# Tuning a nanobody against an Imm33 domain protein

The target, an immunity protein Imm33 domain-containing protein from Stenotrophomonas: MAQQAEVCKRYGAEIDMPEAESKLGLTPSAACGVLPIHGLRHLPRGDASGWYVWSGDYSEDPDFFEPLHVNHALSSAMVFARYLALPPGWRFLIGADGYEDVWYDASLLATE

The starting binder, a nanobody: QVQLQESGGGSVQPGGSLTLSCAASGYTSGNYREGWFRQAPGKENEGVAAILTSTGQTTYADSVKGRFTISRDNAKDTVYLRMNSLKPEDTAIYYCASLKLGINPSGEKIYWGQGTQVTVSS

In silico complex, binder last:
Amino acid sequence: MAQQAEVCKRYGAEIDMPEAESKLGLTPSAACGVLPIHGLRHLPRGDASGWYVWSGDYSEDPDFFEPLHVNHALSSAMVFARYLALPPGWRFLIGADGYEDVWYDASLLATE
Amino acid sequence: QVQLQESGGGSVQPGGSLTLSCAASGYTSGNYREGWFRQAPGKENEGVAAILTSTGQTTYADSVKGRFTISRDNAKDTVYLRMNSLKPEDTAIYYCASLKLGINPSGEKIYWGQGTQVTVSS
């Protein structure tokens, strides 16, 4: 929680922590910390937090994203977990040597 | 097809300055996250700076803050990296990159230039 609040403060974002039992879409490579890691957040729906997190090139494989509870990403201290309190509409790209690119993208809030 | 052409690399002494350019062609409608990455021998590719085409918002790696400035000329779709106070640690191949932003991950695509060498040595 402290890391999440610090990221939000750094970028001037409101804190919008997803429900612990909600799910994010995650690739195994991003879960293992393979860089660069991309993330984007849609509006939450049902038990979905709106987060999609992946590394490398996107694939159209229907199993590309696997569901993971937000609480598991936090408890496992995954490298992207500090960004998860960013509200819907926010994105990140993280790379080697602490490179961090975080920005707002209002187009992510489209309902289609 | 989006194509990126870098220029402006070269050799300078420590403390010197260089400006890199990246001319983009073939952009379609939409928003792009443009930027520079670099790779030194034996090291991973690392991000240097990025700029958002829609707002001009910028990001810098900690190692270059205060020394490098990213900017763009919207009329020419050209991105610049002005590098001041160059150090030997800045020696690398610098790659221009452009990420076409999508609403979903499926709509995103990244484009790369061929790279331009920057060497900082006495």

The site centred on target strands carrying Leu40, Trp54, Arg91, Tyr99, Asp101 and Trp103, bordered by loops with His42, Tyr58 and Phe65. Numbering runs sequentially along each chain, not by an antibody scheme. All structures and outcomes here were computed, and none was measured. Each design added swaps to the best binder so far, called the reference, and was compared with it.

## 1. T59H/E108I

The binder's Thr59 (CDR2) hydrogen-bonded to target Asp101, and its Glu108 (CDR3) lay against target Trp54, salt-bridged to Arg91. Once these swaps were introduced, predicted binding became weaker, so the starting nanobody remained the reference.

His59 reached the target's Tyr99 and Glu100 backbone but lost the Asp101 hydrogen bond. Ile108 retained target Trp54 but could not pair with Arg91. Either polar loss may have mattered.

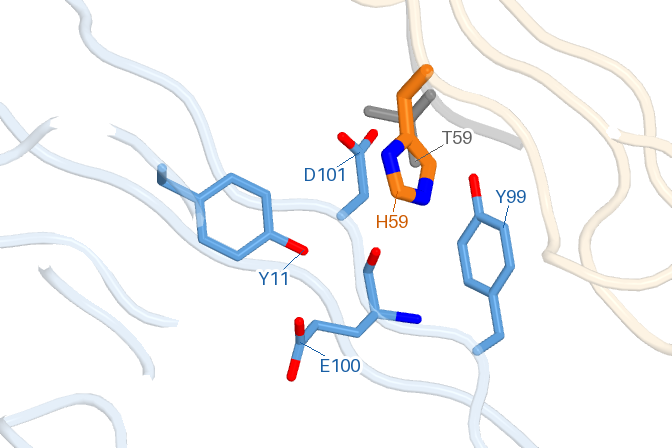
T59H near target Tyr99, Glu100 and Asp101, with the old side chain gray, the new one orange and the target's residues blue. Here and below, any dashes link polar atoms that lie close in one sampled model; the discussion ignores those that don't recur across predictions.

## 2. N104H/P105W/E108W

In CDR3, Asn104 grazed target Leu40 and His42, Pro105 nestled among target Leu40, Tyr52, Trp54, Tyr58 and Phe65, and Glu108 paired with target Arg91. With these swaps, predicted binding went down sharply.

No reliable complex emerged. Tryptophan may have been too large for the proline's aromatic pocket, though no swap was tested alone.

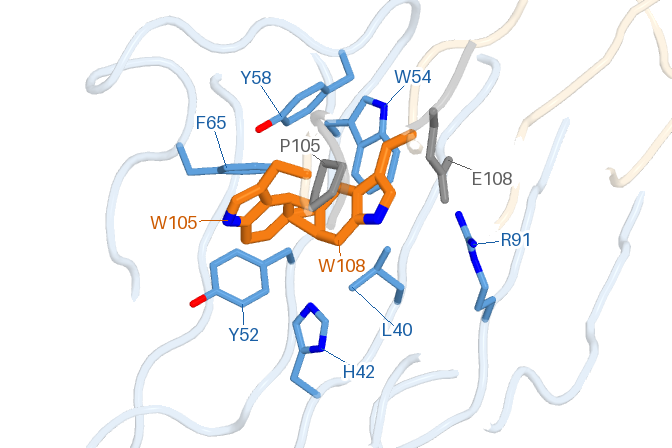
P105W/E108W with target Tyr52, Trp54, Phe65 and Arg91.

## 3. E108Q/I110M

The binder's Glu108 touched target Trp54 and Arg91, while Ile110, also in CDR3, had no steady partner. The predicted change in binding was a large increase, and this design became the reference.

Gln108 hydrogen-bonded to target Arg91 and rested against Trp54 and Leu40; Met110 brushed target His38 and Leu93. Binder Leu101 gained target Arg91, while binder Pro105 traded target Trp54 and Tyr58 for His42. Glutamine may preserve the polar link while sitting more comfortably than a charge beside hydrophobic residues, but methionine could share the credit.

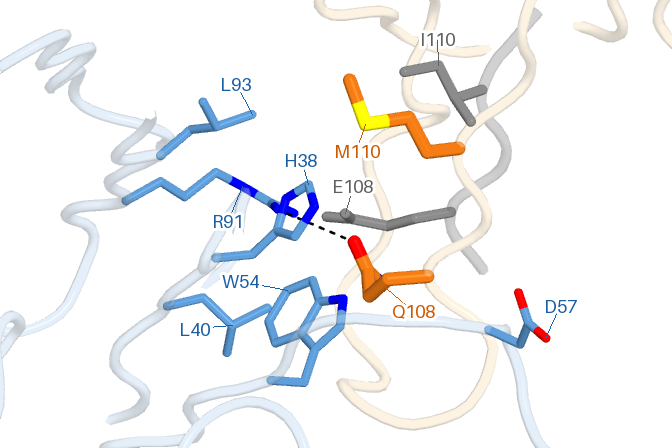
E108Q/I110M with target His38, Leu40, Trp54, Arg91 and Leu93.

## 4. L52K/I103K/Q108L

Binder Leu52 (CDR2) leaned on target Trp103, the backbone of binder Ile103 (CDR3) bonded to target His42, and binder Gln108 held target Arg91. With these swaps made, binding was likely to be much poorer.

The binder could not be placed confidently. Charging two hydrophobic positions and removing the glutamine's amide were all plausible costs.

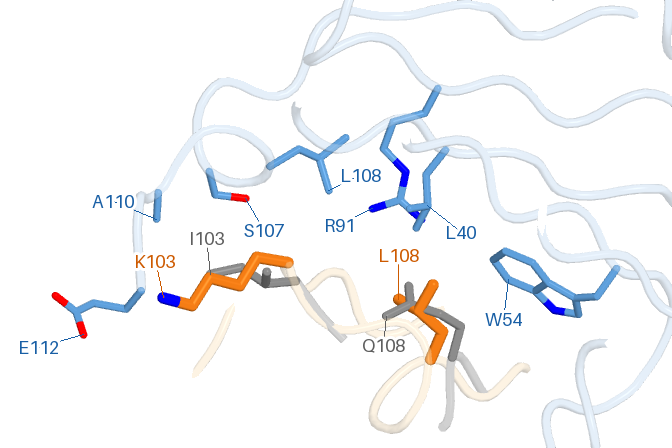
I103K/Q108L near target Trp54, Arg91 and Ser107.

## 5. I103F/P105Y/G107W

Within CDR3, Ile103 bonded to target His42, Pro105 occupied the aromatic pocket, and Gly107 skimmed target Tyr58 and Ser59. Once these swaps were introduced, the nanobody became a much weaker predicted binder.

Phe103 kept its backbone bond, Tyr105 still met target Leu40, Tyr52 and Phe65, and Trp107 found no steady partner. Binder Gly102 lost its backbone bond to target Arg91, bonding to Ser107 instead, which suggests that the bulky rings displaced the loop.

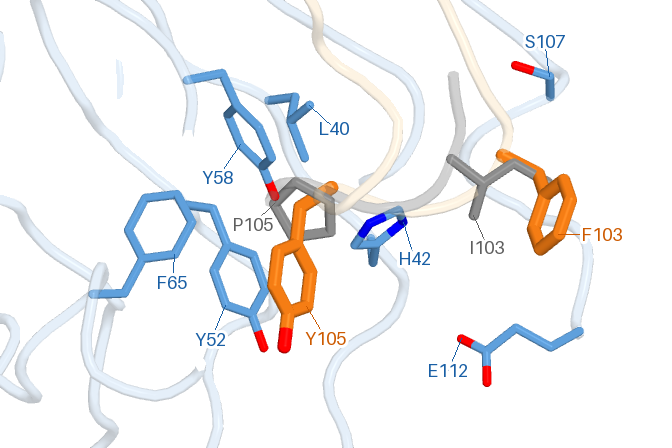
P105Y/I103F with target Leu40, His42, Tyr52 and Phe65.

## 6. L99H/S106N

Both CDR3 residues made only glancing contacts, Leu99 with target His38 and Ser106 with target Tyr58, Ser59 and Phe65. Making these swaps sent predicted binding far down.

His99 met target Trp103 and Asn106 hydrogen-bonded to target Tyr58, but binder Gly102 again lost target Arg91. The new contacts may have come at the expense of the loop's seating.

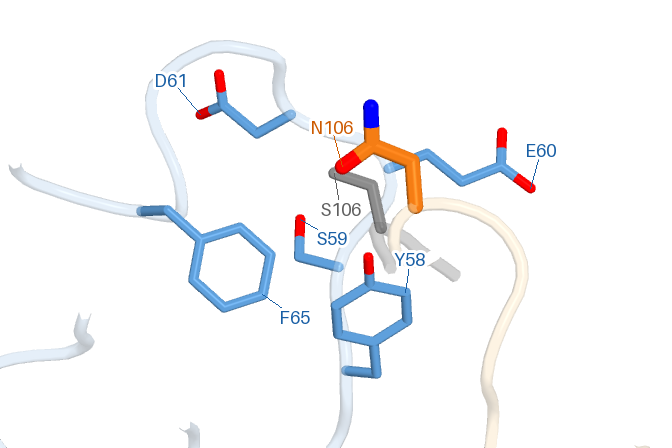
S106N beside target Tyr58, Ser59 and Phe65.

## 7. G102P/G107L

In CDR3, the backbone of Gly102 bonded to target Arg91, and Gly107 lay lightly against target Tyr58. The predicted effect on binding was a large decrease.

No dependable pose was found. Glycine permits backbone angles that proline forbids, so the loop may have lost the shape needed to reach target Arg91.

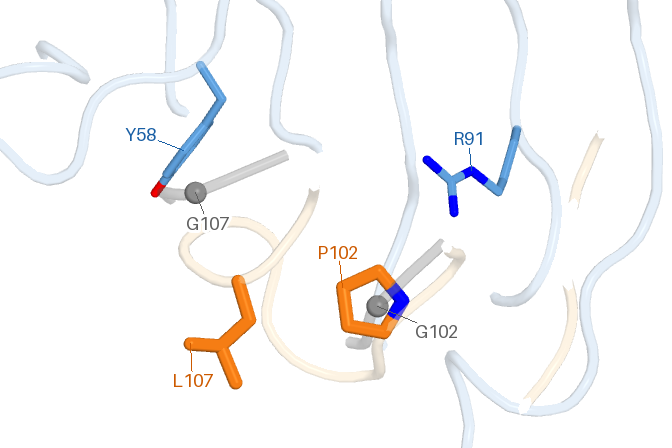
G102P/G107L near target Tyr58 and Arg91.

## 8. A50L/L52F/Q57N

In CDR2, Ala50 grazed target Tyr99 and Asp101, Leu52 touched target Trp103, and Gln57 brushed target Val102 and Trp103. With these swaps, binding was expected to be far poorer.

Leu50 reached target Tyr99, but neither Phe52 nor Asn57 held a steady contact. Larger side chains may have pushed CDR2 away from target Trp103.

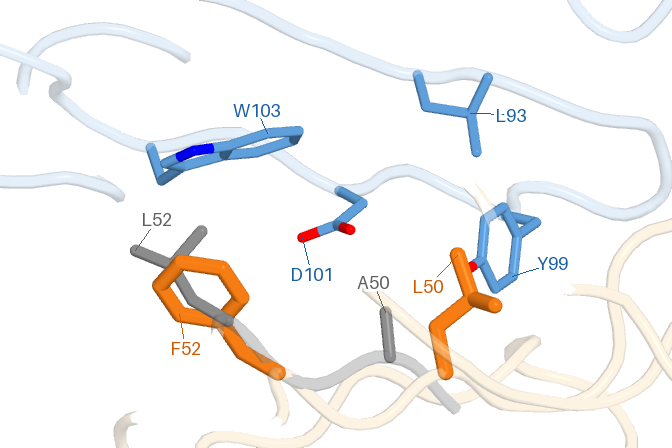
A50L/L52F with target Tyr99, Asp101 and Trp103.

## 9. R33V/L99N/K109V

Binder Arg33 (CDR1) formed a salt bridge with target Asp101 and lay against Trp103. In CDR3, Leu99 grazed target His38 and Lys109 touched target Tyr58. Once these swaps were in, modelled binding became much weaker.

The complex was too uncertain to read. Losing the arginine is a natural suspect, since valine offers neither its charge nor its reach.

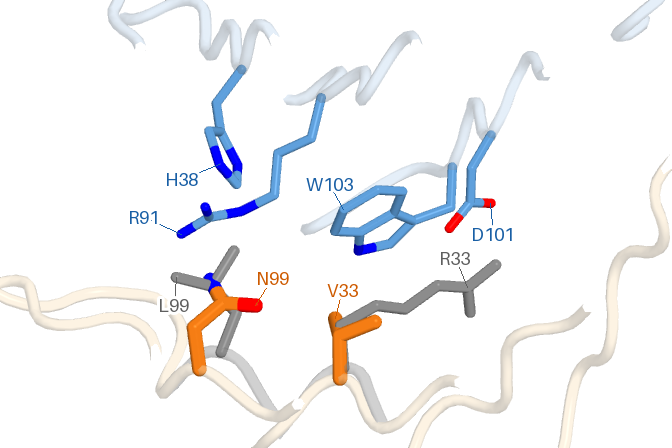
R33V/L99N laid onto the reference pose, near target His38, Asp101 and Trp103.

## 10. A50S/T58I/G107D

Binder Ala50 only brushed target Tyr99 and Asp101, binder Thr58 (CDR2) had no steady contact, and binder Gly107 skimmed target Tyr58. With these swaps, predicted binding went up, making this the reference.

Ser50 hydrogen-bonded to target Tyr99 and Asp101, while Ile58 and Asp107 had no steady partners. Binder Pro105 regained target Trp54 and left His42. A small hydroxyl serving both polar neighbours is the likeliest explanation, although it was not isolated.

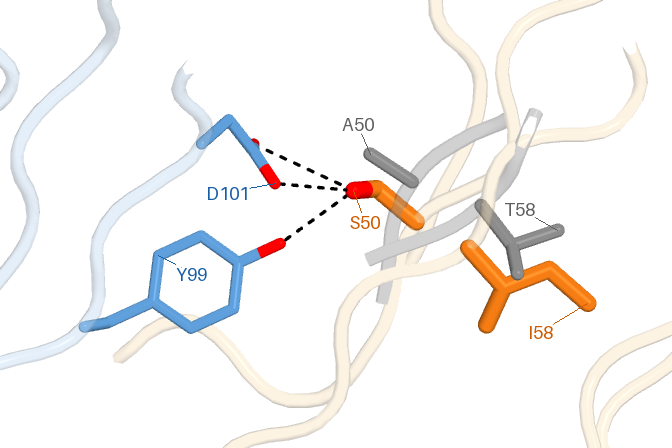
A50S/T58I near target Tyr99 and Asp101.

## 11. R33F/G102S/N104G

Binder Arg33 engaged target Asp101 and Trp103, binder Gly102 bonded to target Arg91, and binder Asn104 grazed target Leu40 and His42. The computed change in binding was a steep decrease.

No convincing pose remained. Phenylalanine could not replace the salt bridge, and moving a glycine within CDR3 may also have altered the loop's shape.

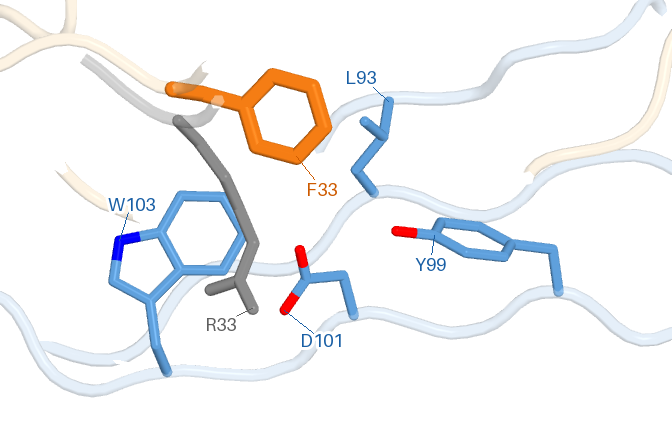
R33F with target Tyr99, Asp101 and Trp103.

## 12. S50T/L101K

Binder Ser50 bonded to target Tyr99 and Asp101, and binder Leu101 (CDR3) rested against target Arg91 and Trp103. After these swaps, binding was likely to be much worse.

The binder's placement became unreliable. Lysine would bring a positive charge beside target Arg91, and threonine's extra methyl might crowd position 50.

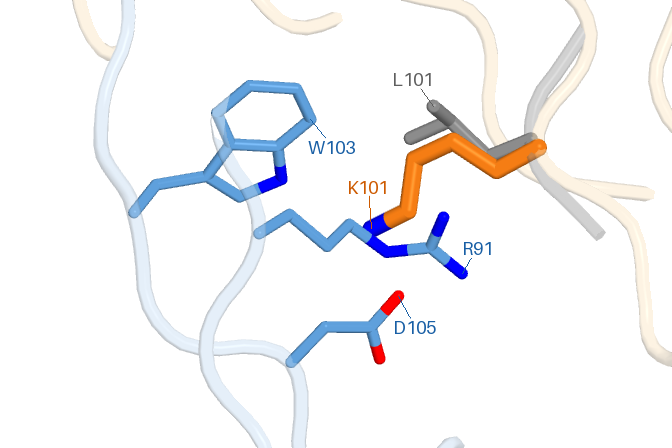
L101K laid onto the reference pose, near target Arg91 and Trp103.

## 13. S50D/P105I/K109H

The binder's Ser50 bonded to target Tyr99 and Asp101, its Pro105 filled the aromatic pocket, and its Lys109 now formed a salt bridge with target Asp57. Once swapped, the nanobody was a far weaker binder in the prediction.

There was no trustworthy complex. Aspartate could repel target Asp101, isoleucine lacks proline's backbone constraint, and mostly neutral histidine would pair poorly with target Asp57.

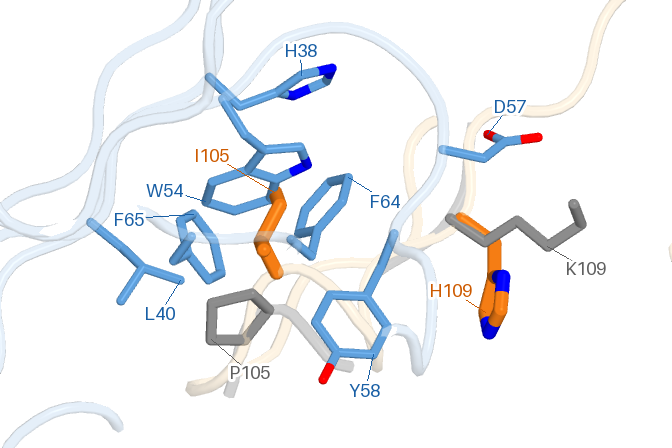
P105I/K109H laid onto the reference pose, with target Trp54, Asp57, Tyr58 and Phe65.

## 14. T59G/G102A

Binder Thr59 touched target Tyr99 and hydrogen-bonded to Asp101, while binder Gly102 bonded to target Arg91. Making these swaps lowered predicted binding greatly.

Gly59 scarcely reached its partners, whereas Ala102 kept the backbone bond. Framework residues Ala61 and Asp62 picked up target Asp97, and CDR3 lost target His38 and Leu93. Removing the threonine may have let the binder tilt, though alanine could have contributed.

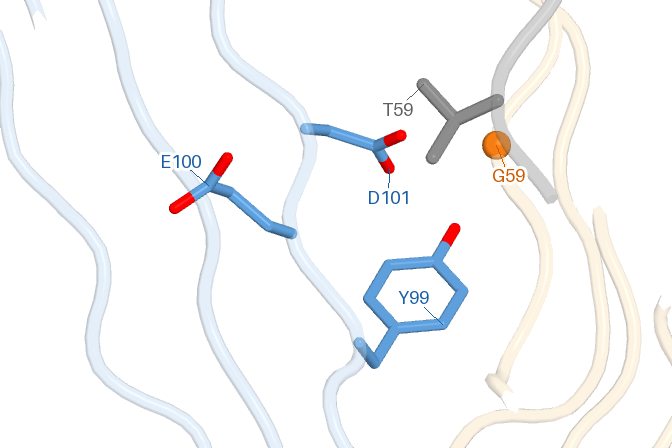
T59G beside target Tyr99, Glu100 and Asp101.

## 15. R33N/L52W/L101I

The binder's Arg33, Leu52 and Leu101 all touched target Trp103, with Arg33 also holding target Asp101 and Leu101 meeting target Arg91. The predicted result was a large drop in binding.

No pose could be trusted. Removing the charge while reshaping both leucines probably disrupted the cluster around target Trp103.

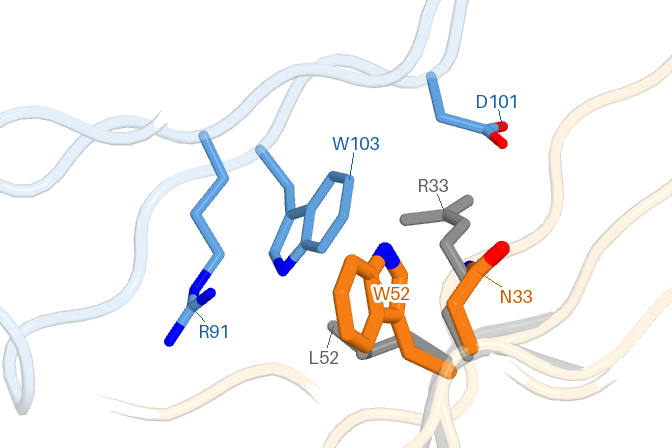
R33N/L52W laid onto the reference pose, near target Asp101 and Trp103.

## 16. G30S/N31T/I103P

Gly30 and Asn31 in CDR1 had no steady contacts, while binder Ile103 touched target Ser107 and bonded through its backbone to His42. With these swaps, binding was expected to be better, and the design became the reference.

Ser30 and Thr31 likewise found no partners. Pro103 kept the bond to target His42 and now touched Thr111. Proline may have stiffened CDR3 in its bound shape, but the contacts alone do not explain the gain.

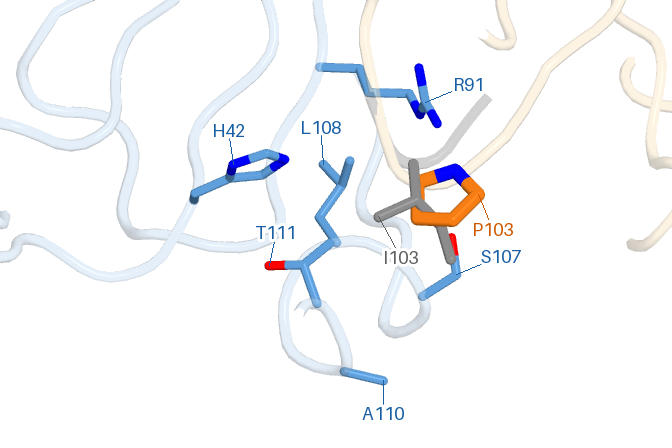
I103P with target His42, Ser107 and Thr111.

## 17. S50A/S106P/Q108V

The binder's Ser50 bonded to target Tyr99 and Asp101, its Ser106 touched target Tyr58, and its Gln108 now bonded to target His38 as well as Arg91. Once these swaps were introduced, predicted binding became much weaker.

Pro106 retained target Tyr58 and Val108 retained target Trp54, but the hydrogen bonds from positions 50 and 108 vanished. Nonpolar contact apparently could not stand in for them.

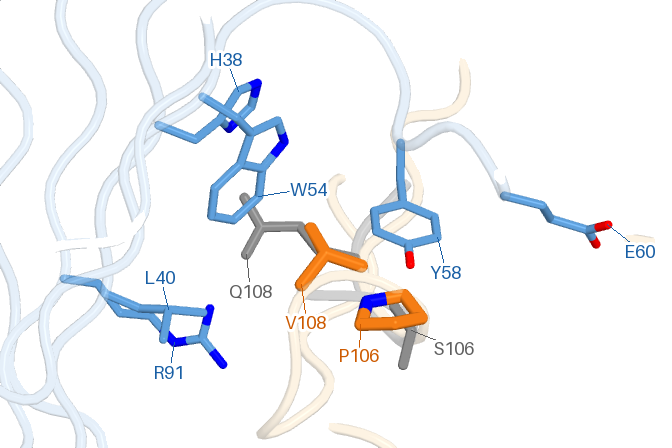
Q108V/S106P with target His38, Trp54, Tyr58 and Arg91.

## 18. S50R/T59W/L99P

The binder's Ser50 and Thr59 both met target Tyr99 and Asp101, and its Leu99 rested against target His38. With these swaps, computed binding fell steeply.

The binder had no well-defined placement. Arginine and tryptophan probably overfilled the space suited to small hydroxyls, and proline may have distorted the base of CDR3.

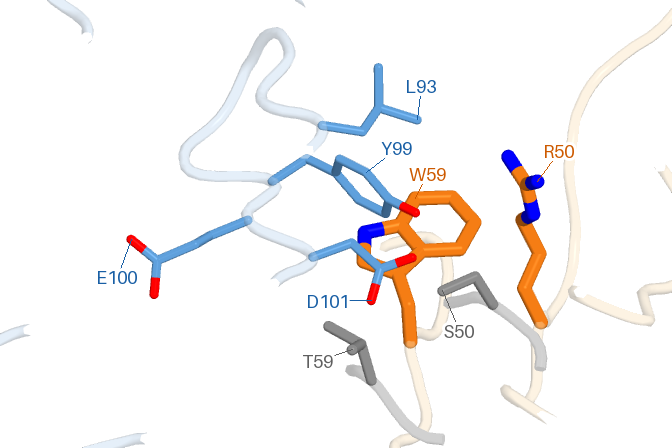
T59W/S50R near target Tyr99, Glu100 and Asp101.

## The best design and what the target wants

Design 16 was best overall, with a confidently modelled interface and far better predicted binding than the start. It carried G30S/N31T/A50S/T58I/I103P/G107D/E108Q/I110M.

Its sequence: QVQLQESGGGSVQPGGSLTLSCAASGYTSSTYREGWFRQAPGKENEGVASILTSTGQITYADSVKGRFTISRDNAKDTVYLRMNSLKPEDTAIYYCASLKLGPNPSDQKMYWGQGTQVTVSS

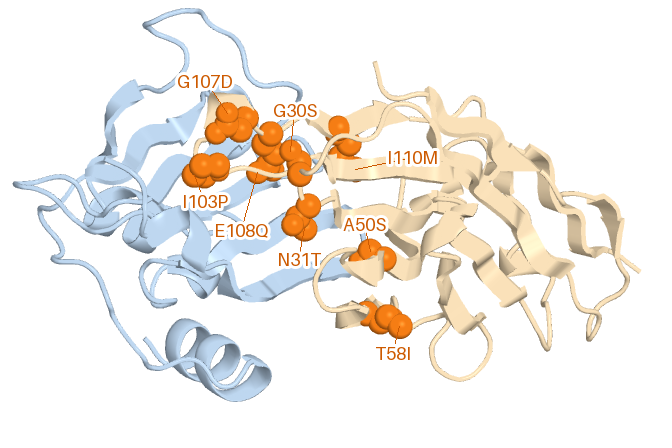
The whole final complex, target pale blue and binder pale orange, with side chains that differ from the start as orange spheres.

Because swaps always came in groups, lessons about single positions remain inferences. Around target Asp101 and Tyr99, the predictions favored a long positive side chain at binder Arg33 and small hydroxyls at binder Ser50 and Thr59. Against target Trp103, they favored medium-sized hydrophobic residues, the binder's Leu52 and Leu101.

In CDR3, they favored Gly102 and Pro103 presenting their backbones to target Arg91 and His42, and a compact Pro105 in the aromatic pocket. Binder position 108 did best with a neutral amide bonding to target Arg91 and His38, alongside Lys109 pairing with target Asp57 and Met110 touching target Leu93.

The predictions argued against bulky rings at binder positions 52, 59 and 105, charges at 50, 52 and 101, losing Arg33, and trading the hydrogen bonds at 50, 59 and 108 for nonpolar contact.